Q: Which surface of shikimate kinase from Desulfobacterales does this minibinder cover?

The target is: MNIFLIGYRCTGKTSVGKALAGKLTRPFIDADEELVKKNRVTISDMVAEHGWEFFREKERAVIKSLCSLENHVIATGGGAVLNPDNVKDMKETGLVIWLKASAETIHSRIIQDIKTLEQRPALTHKNLMEEIKETLELRNPLYQYAADFAIDTDLSDTDEICNRIKERL

The starting binder is: GEISEELRKKIKKKADEIRKKAVKKFKKNKGERAKDVEEKAFDEFKDFLNKNSDSEEVKKYFENFKKSIKLLMKLLIIILS

This is the structural model for those sequences.
Amino acid sequence: MNIFLIGYRCTGKTSVGKALAGKLTRPFIDADEELVKKNRVTISDMVAEHGWEFFREKERAVIKSLCSLENHVIATGGGAVLNPDNVKDMKETGLVIWLKASAETIHSRIIQDIKTLEQRPALTHKNLMEEIKETLELRNPLYQYAADFAIDTDLSDTDEICNRIKERL
Amino acid sequence: GEISEELRKKIKKKADEIRKKAVKKFKKNKGERAKDVEEKAFDEFKDFLNKNSDSEEVKKYFENFKKSIKLLMKLLIIILS
């Protein structure tokens, strides 16, 4: 049985996934990193040059391949749950854990991550929060449906989150 | 060149309108590339600017708009991926 970490970006899926895999003596894979490695382009460039459908097809292929593994801890992209075939495969092959955070927490973490790309224009700051909230409204029901259980990550560090996951295993 | 405060407000309002349309279009269209959305936004804003002034200041607005729309598309990809 695998352990899949789902949830929106900046909820700690990769850091928690690595720490959890280490504590369980299991291999760790990040599906987005595998997608980037296999296609030799970033997700941003993939969507910019080829569009969303192309990216989602590549994402589907990676998730399908990773579901054939055993006893892995697998972090997934924030939109993996948009394809019900991904959800079906994950639920059939492992335990699905939703790493959950508020829109405010996610916004703050995204702002920190983009500082080195560009300045934060005033328009982008306000519109960014609105877009995050809108996306969470659409995706949170999908995370809820897919998950066996959820862990709130707003106020917890990686070790606390891992311990709570281990208690539920 | 010199442009009026009224024209500056009009330019900024138009830029906001075009950015909002680009967001809507990019979120709705599954197969459209970010480059295609950007090019349509560039063309629309350039046409608007050309109809309103020949000044060198207008060229600065266009260059700044191009940067802002590219950043916006990158952020949307981050958010929606």
């Amino acid at each position: 049985m695998n352990i899949f970490l789902i949830g929106y970006r900046c909820t700690g899926k990769t850091s928690v996934g690595k720490a959890l895999a280490g504590k369980l003596t299991r291999p760790f894979i990040d599906a987005d990193e595998e997608l980037v490695k296999k296609n030799r382009v970033t997700i941003s460039d993939m969507v910019a040059e080829h569009g969303w459908e192309f990216f989602r097809e590549k994402e589907r292929a990676v998730i399908k391949s990773l579901c054939s593994l055993e006893n892995h801890v697998i972090a997934t992209g924030g939109g993996a749950v948009l394809n019900p075939d991904n959800v079906k495969d994950m639920k059939e092959t492992g335990l699905v854990i939703w790493l959950k955070a508020s829109a405010e927490t996610i916004h703050s973490r995204i702002i920190q991550d983009i500082k080195t790309l560009e300045q934060r224009p005033a328009l982008t700051h306000k519109n960014l929060m609105e877009e995050i909230k809108e996306t969470l409204e659409l995706r949170n029901p999908l995370y809820q449906y897919a998950a066996d259980f959820a862990i709130d990550t707003d106020l917890s560090d990686t070790d606390e989150i891992c311990n709570r996951i281990k208690e539920r295993l | 060149g010199e442009i009026s405060e009224e024209l500056r407000k009009k330019i900024k309002k138009k830029a906001d309108e075009i950015r909002k349309k680009a967001v809507k279009k990019f979120k709705k269209n599954k197969g459209e590339r970010a480059k295609d959305v950007e090019e349509k936004a560039f063309d629309e804003f350039k046409d608007f600017l050309n109809k309103n002034s020949d000044s060198e200041e207008v060229k600065k607005y266009f260059e700044n708009f191009k940067k802002s729309i590219k950043l916006l598309m990158k952020l949307l990809i981050i958010i929606l991926s």

A: It covers the target's helical stretch from Ser44 to Arg56, the loops carrying Arg9 and Gly79, and the region from Pro121 to Arg139. The binder approaches with its first two helices, the loop between them, and the end of its third helix. All structures and outcomes here are computed, with binding predicted from a model's interface score rather than measured. Each step swaps binder residues in the template, the best design so far.

Q: Binder Phe26, in the first helix, rests against target Trp52. What does p.Phe26Leu do?

A: It is superior by the score and becomes the template. Leu26 makes a backbone hydrogen bond to Trp52, while binder Ala34 and Lys35 gain backbone bonds to target Val47 and Ala48. The smaller side chain may let this region settle closer.

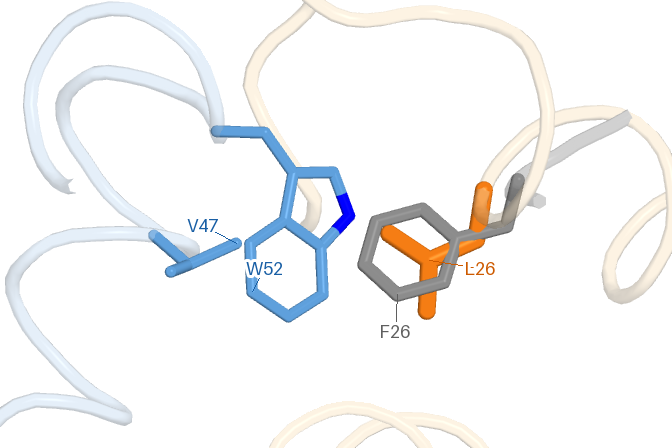
The p.Phe26Leu swap near target Val47 and Trp52, with the old side chain gray, the new one orange and target residues blue. The close-ups each come from a single predicted structure, whose polar contacts are dashed; a bond that most other predictions lack is treated as absent in the text.

Q: Binder Arg33, in the loop, lies against target Glu49 and His50. What about p.Arg33Pro?

A: The two are about level, so the template stays. Proline touches the same pair, suggesting that arginine's charge is dispensable here.

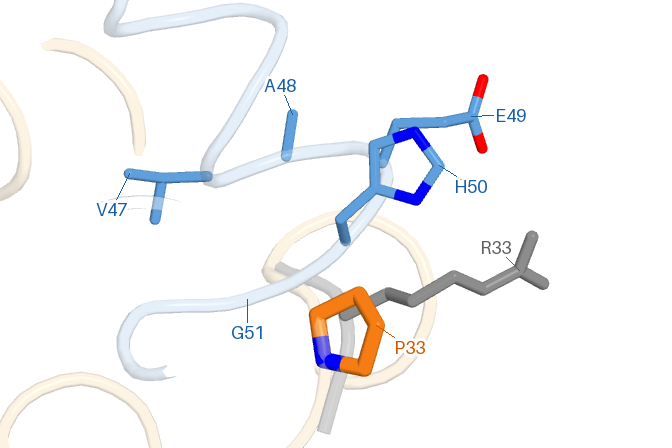
The p.Arg33Pro swap beside target Glu49 and His50.

Q: Next is p.Leu26Gln/p.Lys30Arg/p.Ala34His. The old residues hydrogen-bond to target Trp52, to Trp52 and Glu53, and to Val47 and Ala48, respectively.

A: This is far inferior by the score. Gln26 and Arg30 only graze the target, and His34 holds Ala48 but loses Val47. The backbone bonding seems to come apart, though no single swap can be blamed.

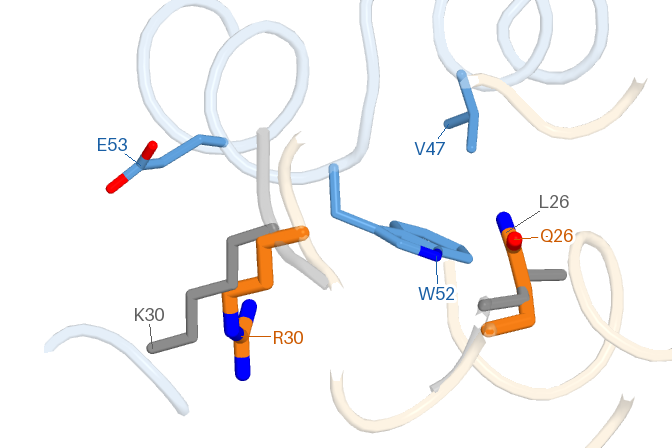
The p.Leu26Gln and p.Lys30Arg swaps near target Val47, Trp52 and Glu53.

Q: In the third helix, binder Ile77 sits against target Ser44, Val47 and Trp52. How does p.Ile77Trp fare?

A: By the score, it is greatly inferior. Tryptophan keeps Ser44 but trades Val47 and Trp52 for target Arg9 and Ile43, and binder Ala34 also loses Val47. The ring is probably too large for isoleucine's niche.

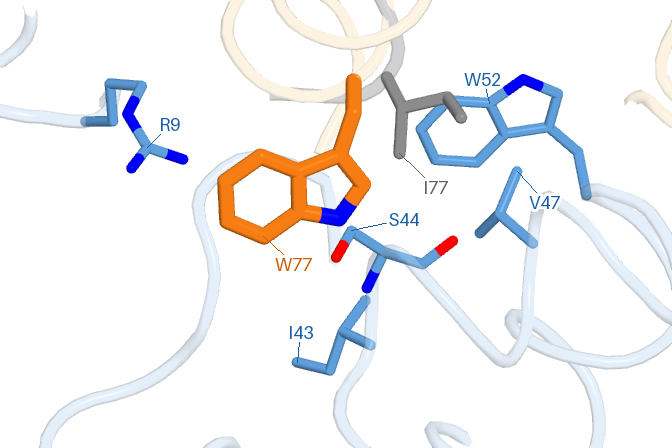
The p.Ile77Trp swap among target Arg9, Ile43, Ser44, Val47 and Trp52.

Q: And p.Ala34Leu/p.Leu71Met/p.Ile77Leu? Besides the contacts described for binder Ala34 and Ile77, Leu71 touches target Gln119.

A: The result is far inferior. Leu77 keeps isoleucine's partners, but Met71 has no stable contact, and Leu34 loses its backbone bonds to target Val47 and Ala48. Crowding at position 34 is a plausible cause, though it is not tested alone.

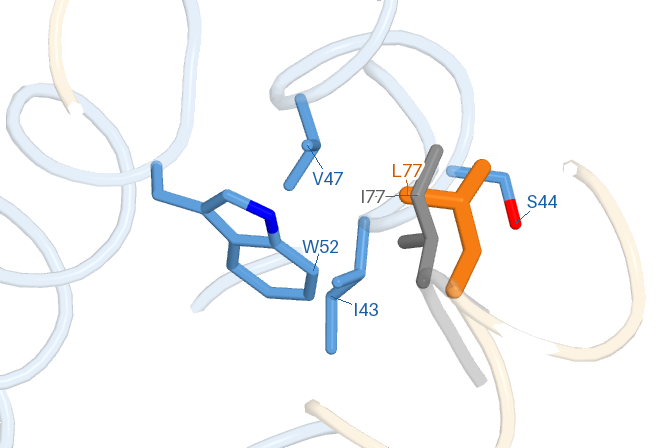
The p.Ile77Leu swap near target Ser44, Val47 and Trp52.

Q: What does p.Arg33Ile do, where the arginine meets target Glu49 and His50?

A: It comes out inferior by the score. Isoleucine touches both residues, but neighboring binder Ala34 loses its backbone bond to target Val47, a bond that survives with proline. Loop shape may matter more than side-chain contact here.

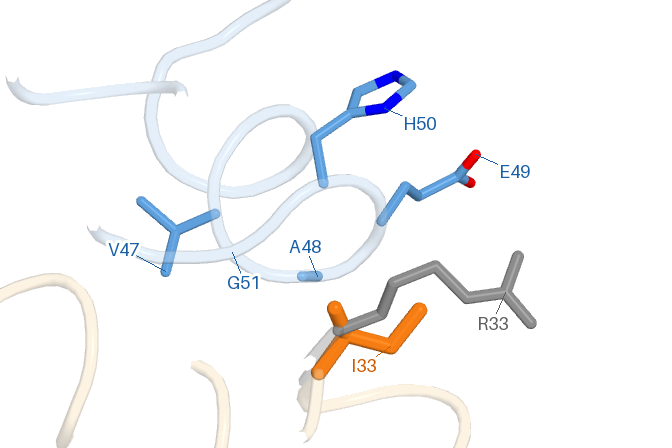
The p.Arg33Ile swap beside target Glu49 and His50.

Q: Consider p.Lys30Asp/p.Arg33Glu/p.Ser68Ala. Binder Lys30 bonds to target Trp52 and Glu53, Arg33 meets Glu49 and His50, and Ser68 has no stable partner.

A: The score marks it as far inferior. Asp30 loses its hold, Glu33 keeps only Glu49, and Ala68 still has no partner. Two new acids near target Glu49 and Glu53 may be repelled.

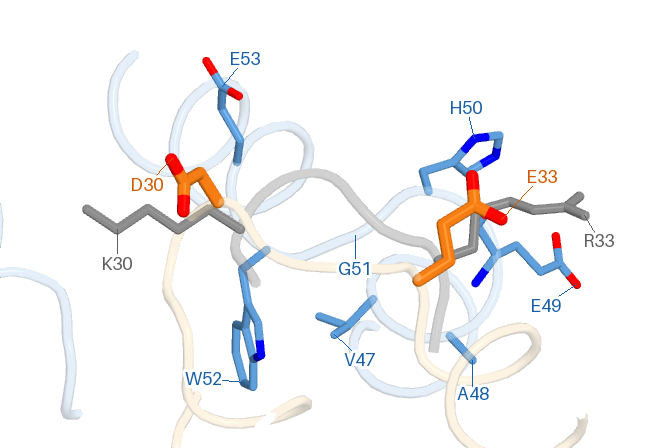
The p.Lys30Asp and p.Arg33Glu swaps along target residues Val47 to Glu53.

Q: Binder Ile78 leans on target Arg9 and bonds to it through the backbone. What happens with p.Ile78Trp?

A: The score is essentially unchanged, and the template stands. Tryptophan keeps both interactions and also reaches target Cys10 and Ile110. There seems to be room for a ring, although the added contact brings no predicted benefit.

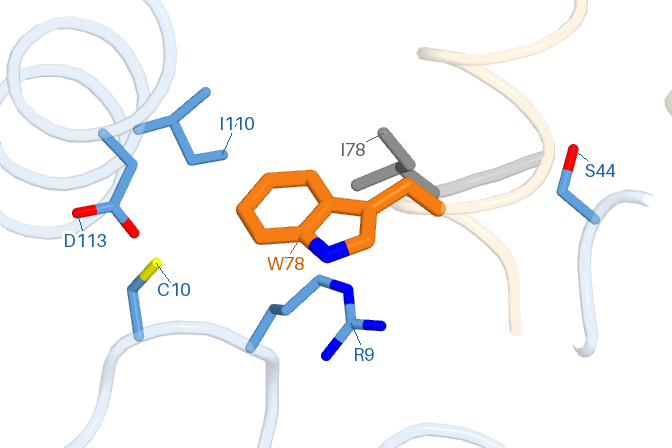
The p.Ile78Trp swap near target Arg9, Cys10 and Ile110.

Q: What of p.Val23Leu/p.Leu75Phe/p.Ser81Thr? Binder Val23 grazes target Glu131, and Leu75 touches Leu128. The terminal Ser81 rests on target Trp52 and Phe55, and hydrogen-bonds to Arg9, Arg56 and Gly79.

A: Together they are far inferior by the score. Leu23 still only grazes, and Phe75 adds target Ile114 and Leu123. Thr81 gains Ile43 but loses Trp52 and the Arg9 bond, so a disturbed terminus is one possible explanation.

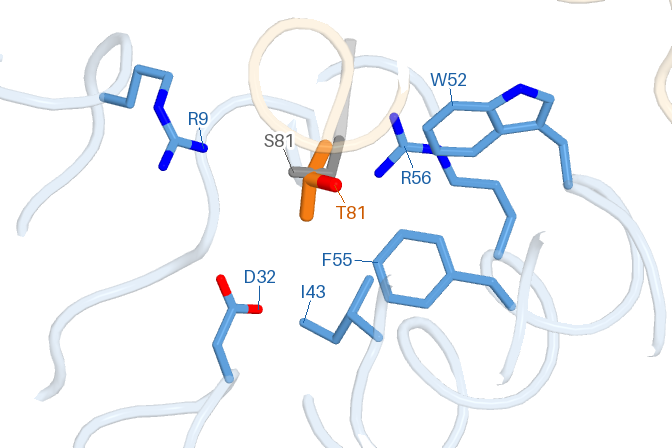
The p.Ser81Thr swap among target Arg9, Ile43, Trp52 and Phe55.

Q: Now p.Lys27Ile/p.Leu71Ile/p.Leu80Ile. Binder Lys27 forms salt bridges with target Glu131 and Glu134, Leu71 touches Gln119, and Leu80 rests on Trp52 with backbone bonds to Arg56 and Arg139.

A: This design is inferior to the template. Ile80 keeps those contacts and adds target Thr135, while Ile27 and Ile71 hardly reach the target. Losing the salt bridges probably contributes.

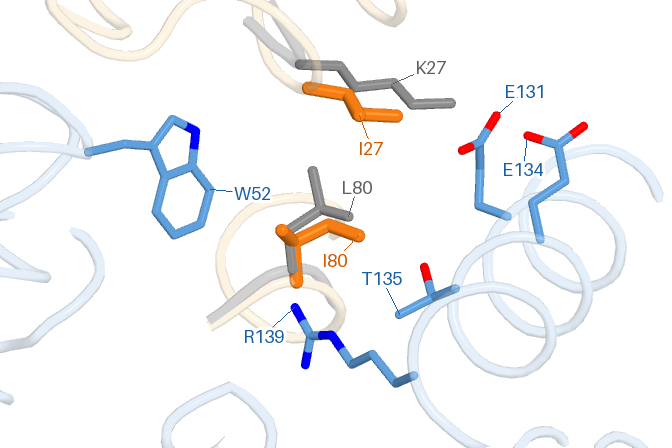
The p.Lys27Ile and p.Leu80Ile swaps near target Trp52, Glu131, Glu134 and Thr135.

Q: How about p.Glu32Arg/p.Arg33Gln/p.Leu75His? Binder Glu32 brushes target Gly51, Arg33 meets Glu49 and His50, and Leu75 touches Leu128.

A: By the score, it is inferior. Arg32 lies on target His50 and Gly51, Gln33 makes a backbone bond to Ala48, and His75 adds Ile114. However, binder residues 26, 30 and 34 each lose a hydrogen bond, which may outweigh those gains.

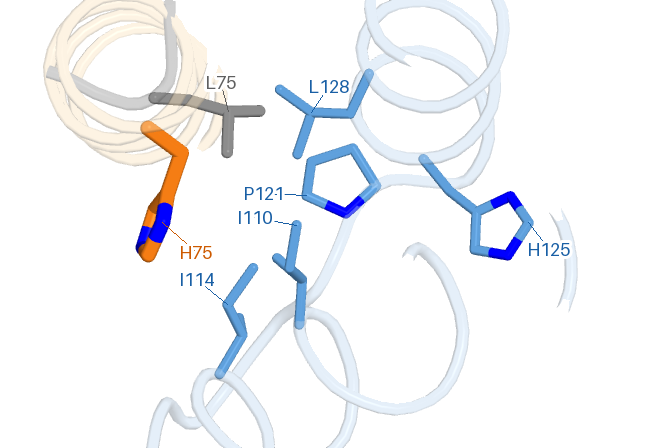
The p.Leu75His swap near target Ile114 and Leu128.

Q: Then comes p.Lys30Pro/p.Arg33Pro/p.Ile78Tyr. The old residues contact target Trp52 and Glu53, Glu49 and His50, and Arg9, respectively.

A: The combination is superior by the score, and all three swaps enter the template. Both prolines preserve the earlier contacts and may stiffen the loop. Tyr78 keeps Arg9, reaches target Ile110 and hydrogen-bonds to Asp113. Pro33 alone makes little difference, so the gain presumably needs at least one of the other swaps.

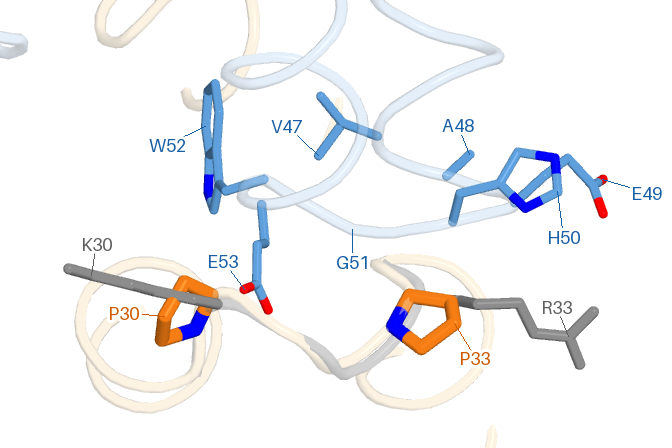
The p.Lys30Pro and p.Arg33Pro swaps along target residues Val47 to Glu53.

Q: In this template, binder Leu71 only skims target Gln119, Arg120 and Ala122. What does p.Leu71Tyr do?

A: It roughly ties, and is not kept. Tyrosine rests on target Pro121, but binder Leu72 and Leu75 lose Leu123, among other shifts. The gains and losses may cancel.

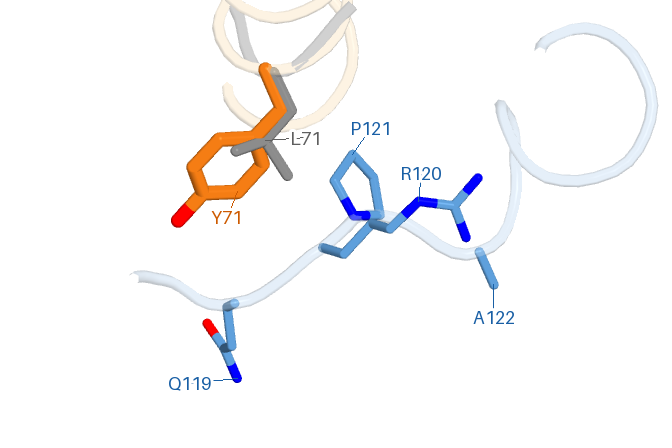
The p.Leu71Tyr swap beside target residues Gln119 to Ala122.

Q: Binder Asp16, in the first helix, has no stable target contact. And p.Asp16Glu?

A: The score hardly moves, so the template stays. Glutamate has no partner either and carries the same charge, which likely explains the tie.

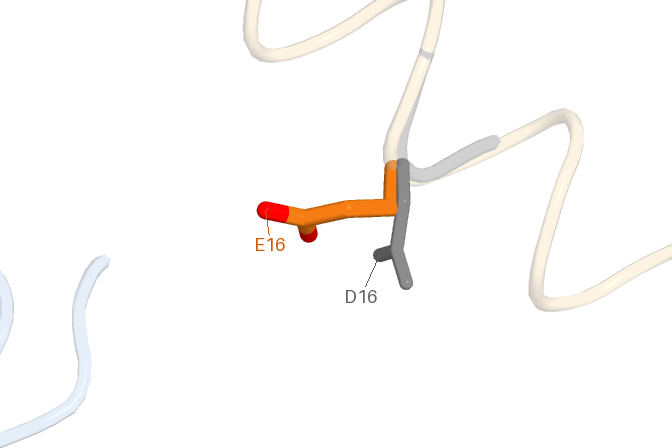
The p.Asp16Glu swap, with no target residue close enough to be drawn.

Q: What about p.Lys35Ile/p.Ile79Tyr/p.Ser81Glu? Binder Lys35 contacts target Ala48 and forms a salt bridge with Glu49. Ile79 bonds to target Tyr8 and touches Leu128 and Glu131, while Ser81 has its earlier partners, including Arg9 and Trp52.

A: That set is far inferior by the score. Ile35 loses the salt bridge, and Tyr79 trades Glu131 for target Ile110 and Ile132. Glu81 pairs with Arg9 but leaves Trp52 and sits near the like-charged target Asp32. Binder Tyr78 also loses its Asp113 bond, so several causes are plausible.

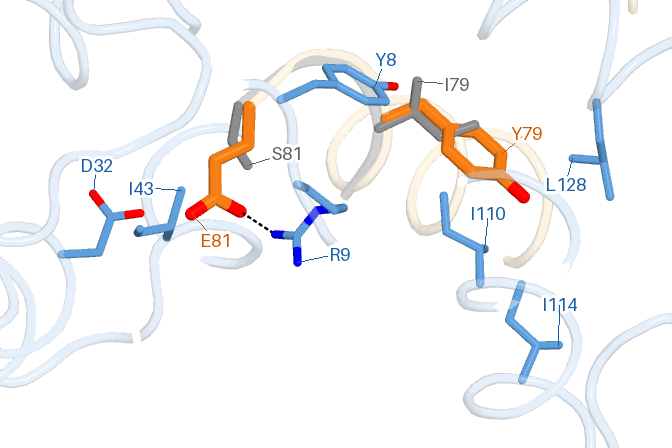
The p.Ile79Tyr and p.Ser81Glu swaps near target Arg9, Asp32, Ile110 and Leu128.

Q: Binder Ser81 hydrogen-bonds to target Arg9 and nestles against Trp52 and Phe55. What does p.Ser81Gly do alone?

A: Glycine is inferior by the score. The backbone bonds to target Arg56 and Gly79 remain, but the other three contacts vanish. This suggests that serine's small side chain itself contributes to predicted binding.

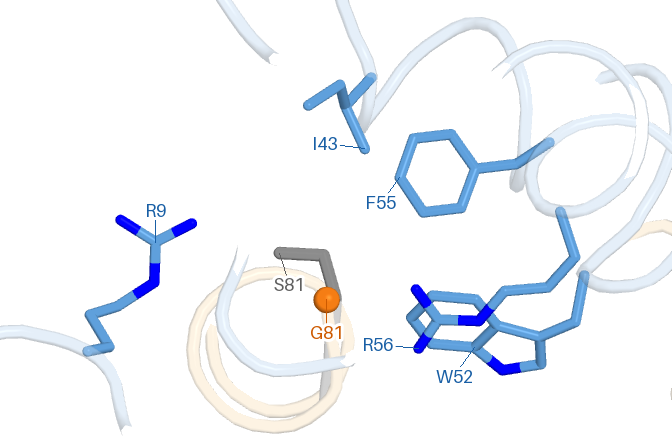
The p.Ser81Gly swap near target Arg9, Trp52, Phe55 and Arg56.

Q: And p.Pro30Asn/p.Ala34Tyr/p.Ser81Trp? Binder Pro30 bonds to target Trp52 and Glu53, Ala34 to Val47 and Ala48, and Ser81 sits by Arg9, Trp52 and Phe55.

A: The score rates it inferior. Asn30 only brushes Glu53, and Tyr34 gains Trp52 but loses the Val47 backbone bond. Trp81 hydrogen-bonds to target Asp32 while leaving Trp52 and Phe55. The new contacts apparently fail to replace the old ones.

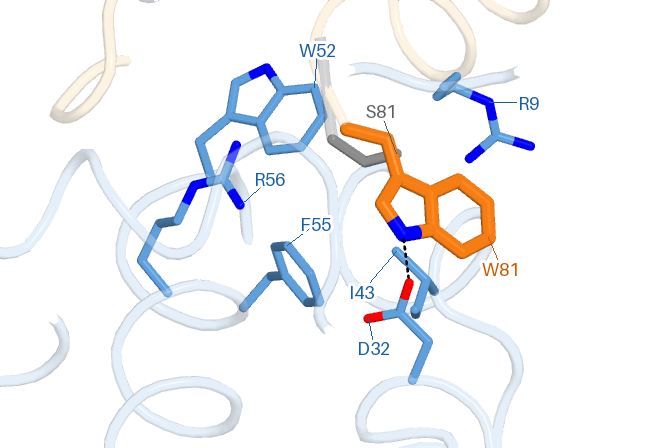
The p.Ser81Trp swap among target Arg9, Asp32, Ile43, Trp52 and Phe55.

Q: What happens with p.Lys27His/p.Ala34Phe/p.Leu75Glu? Binder Lys27 pairs with target Glu131 and Glu134, Ala34 bonds to Val47 and Ala48, and Leu75 touches Leu123 and Leu128.

A: It is inferior by a wide margin. His27 has only a hydrogen bond to Glu131, and Phe34 loses the Val47 backbone bond. Glu75 bonds to the backbone of target Ala122 and Leu123 but leaves Leu128. Binder Leu26 and Ile77 also stop packing against target Trp52, perhaps displaced by Phe34.

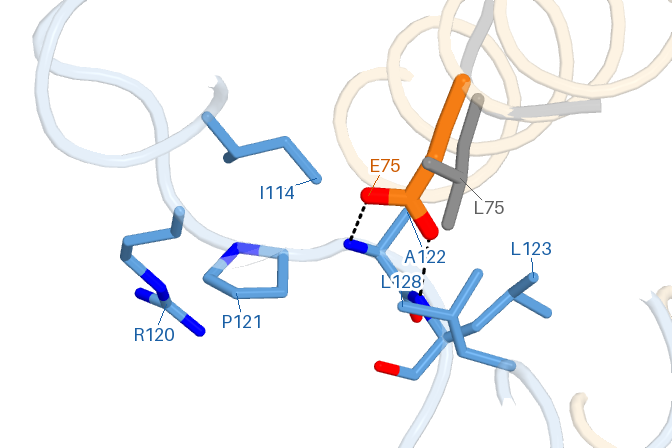
The p.Leu75Glu swap near target Ile114, Ala122, Leu123 and Leu128.

Q: Which design is best overall?

A: The template carrying p.Phe26Leu/p.Lys30Pro/p.Arg33Pro/p.Ile78Tyr. It is far superior to the start by the score, and its interface is predicted with confidence.

Its sequence is: GEISEELRKKIKKKADEIRKKAVKKLKKNPGEPAKDVEEKAFDEFKDFLNKNSDSEEVKKYFENFKKSIKLLMKLLIYILS

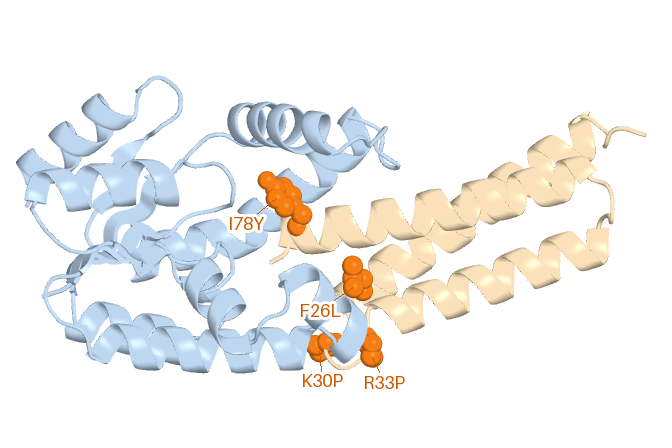
The final complex, with the target pale blue, the binder pale orange and side chains that differ from the start as orange spheres.

Q: What does this target want from a binder?

A: The predictions favor a close backbone fit along target Val47 to Glu53, with binder Leu26, prolines at 30 and 33, and a small Ala34. They also favor a binder tail with aliphatic residues at 75, 77, 79 and 80, and a small, polar Ser81 between target Arg9, Trp52 and Phe55. Binder position 78 accepts a ring, and tyrosine there can reach target Asp113. The best design also keeps lysines at 27 and 35, facing target glutamates.

The single swaps to avoid are tryptophan at 77, isoleucine at 33 and glycine at 81. Larger residues at 34 or 81, acids at 30 and 33, and loss of Lys27 or Lys35 also look unfavorable, though that evidence comes only from combined swaps.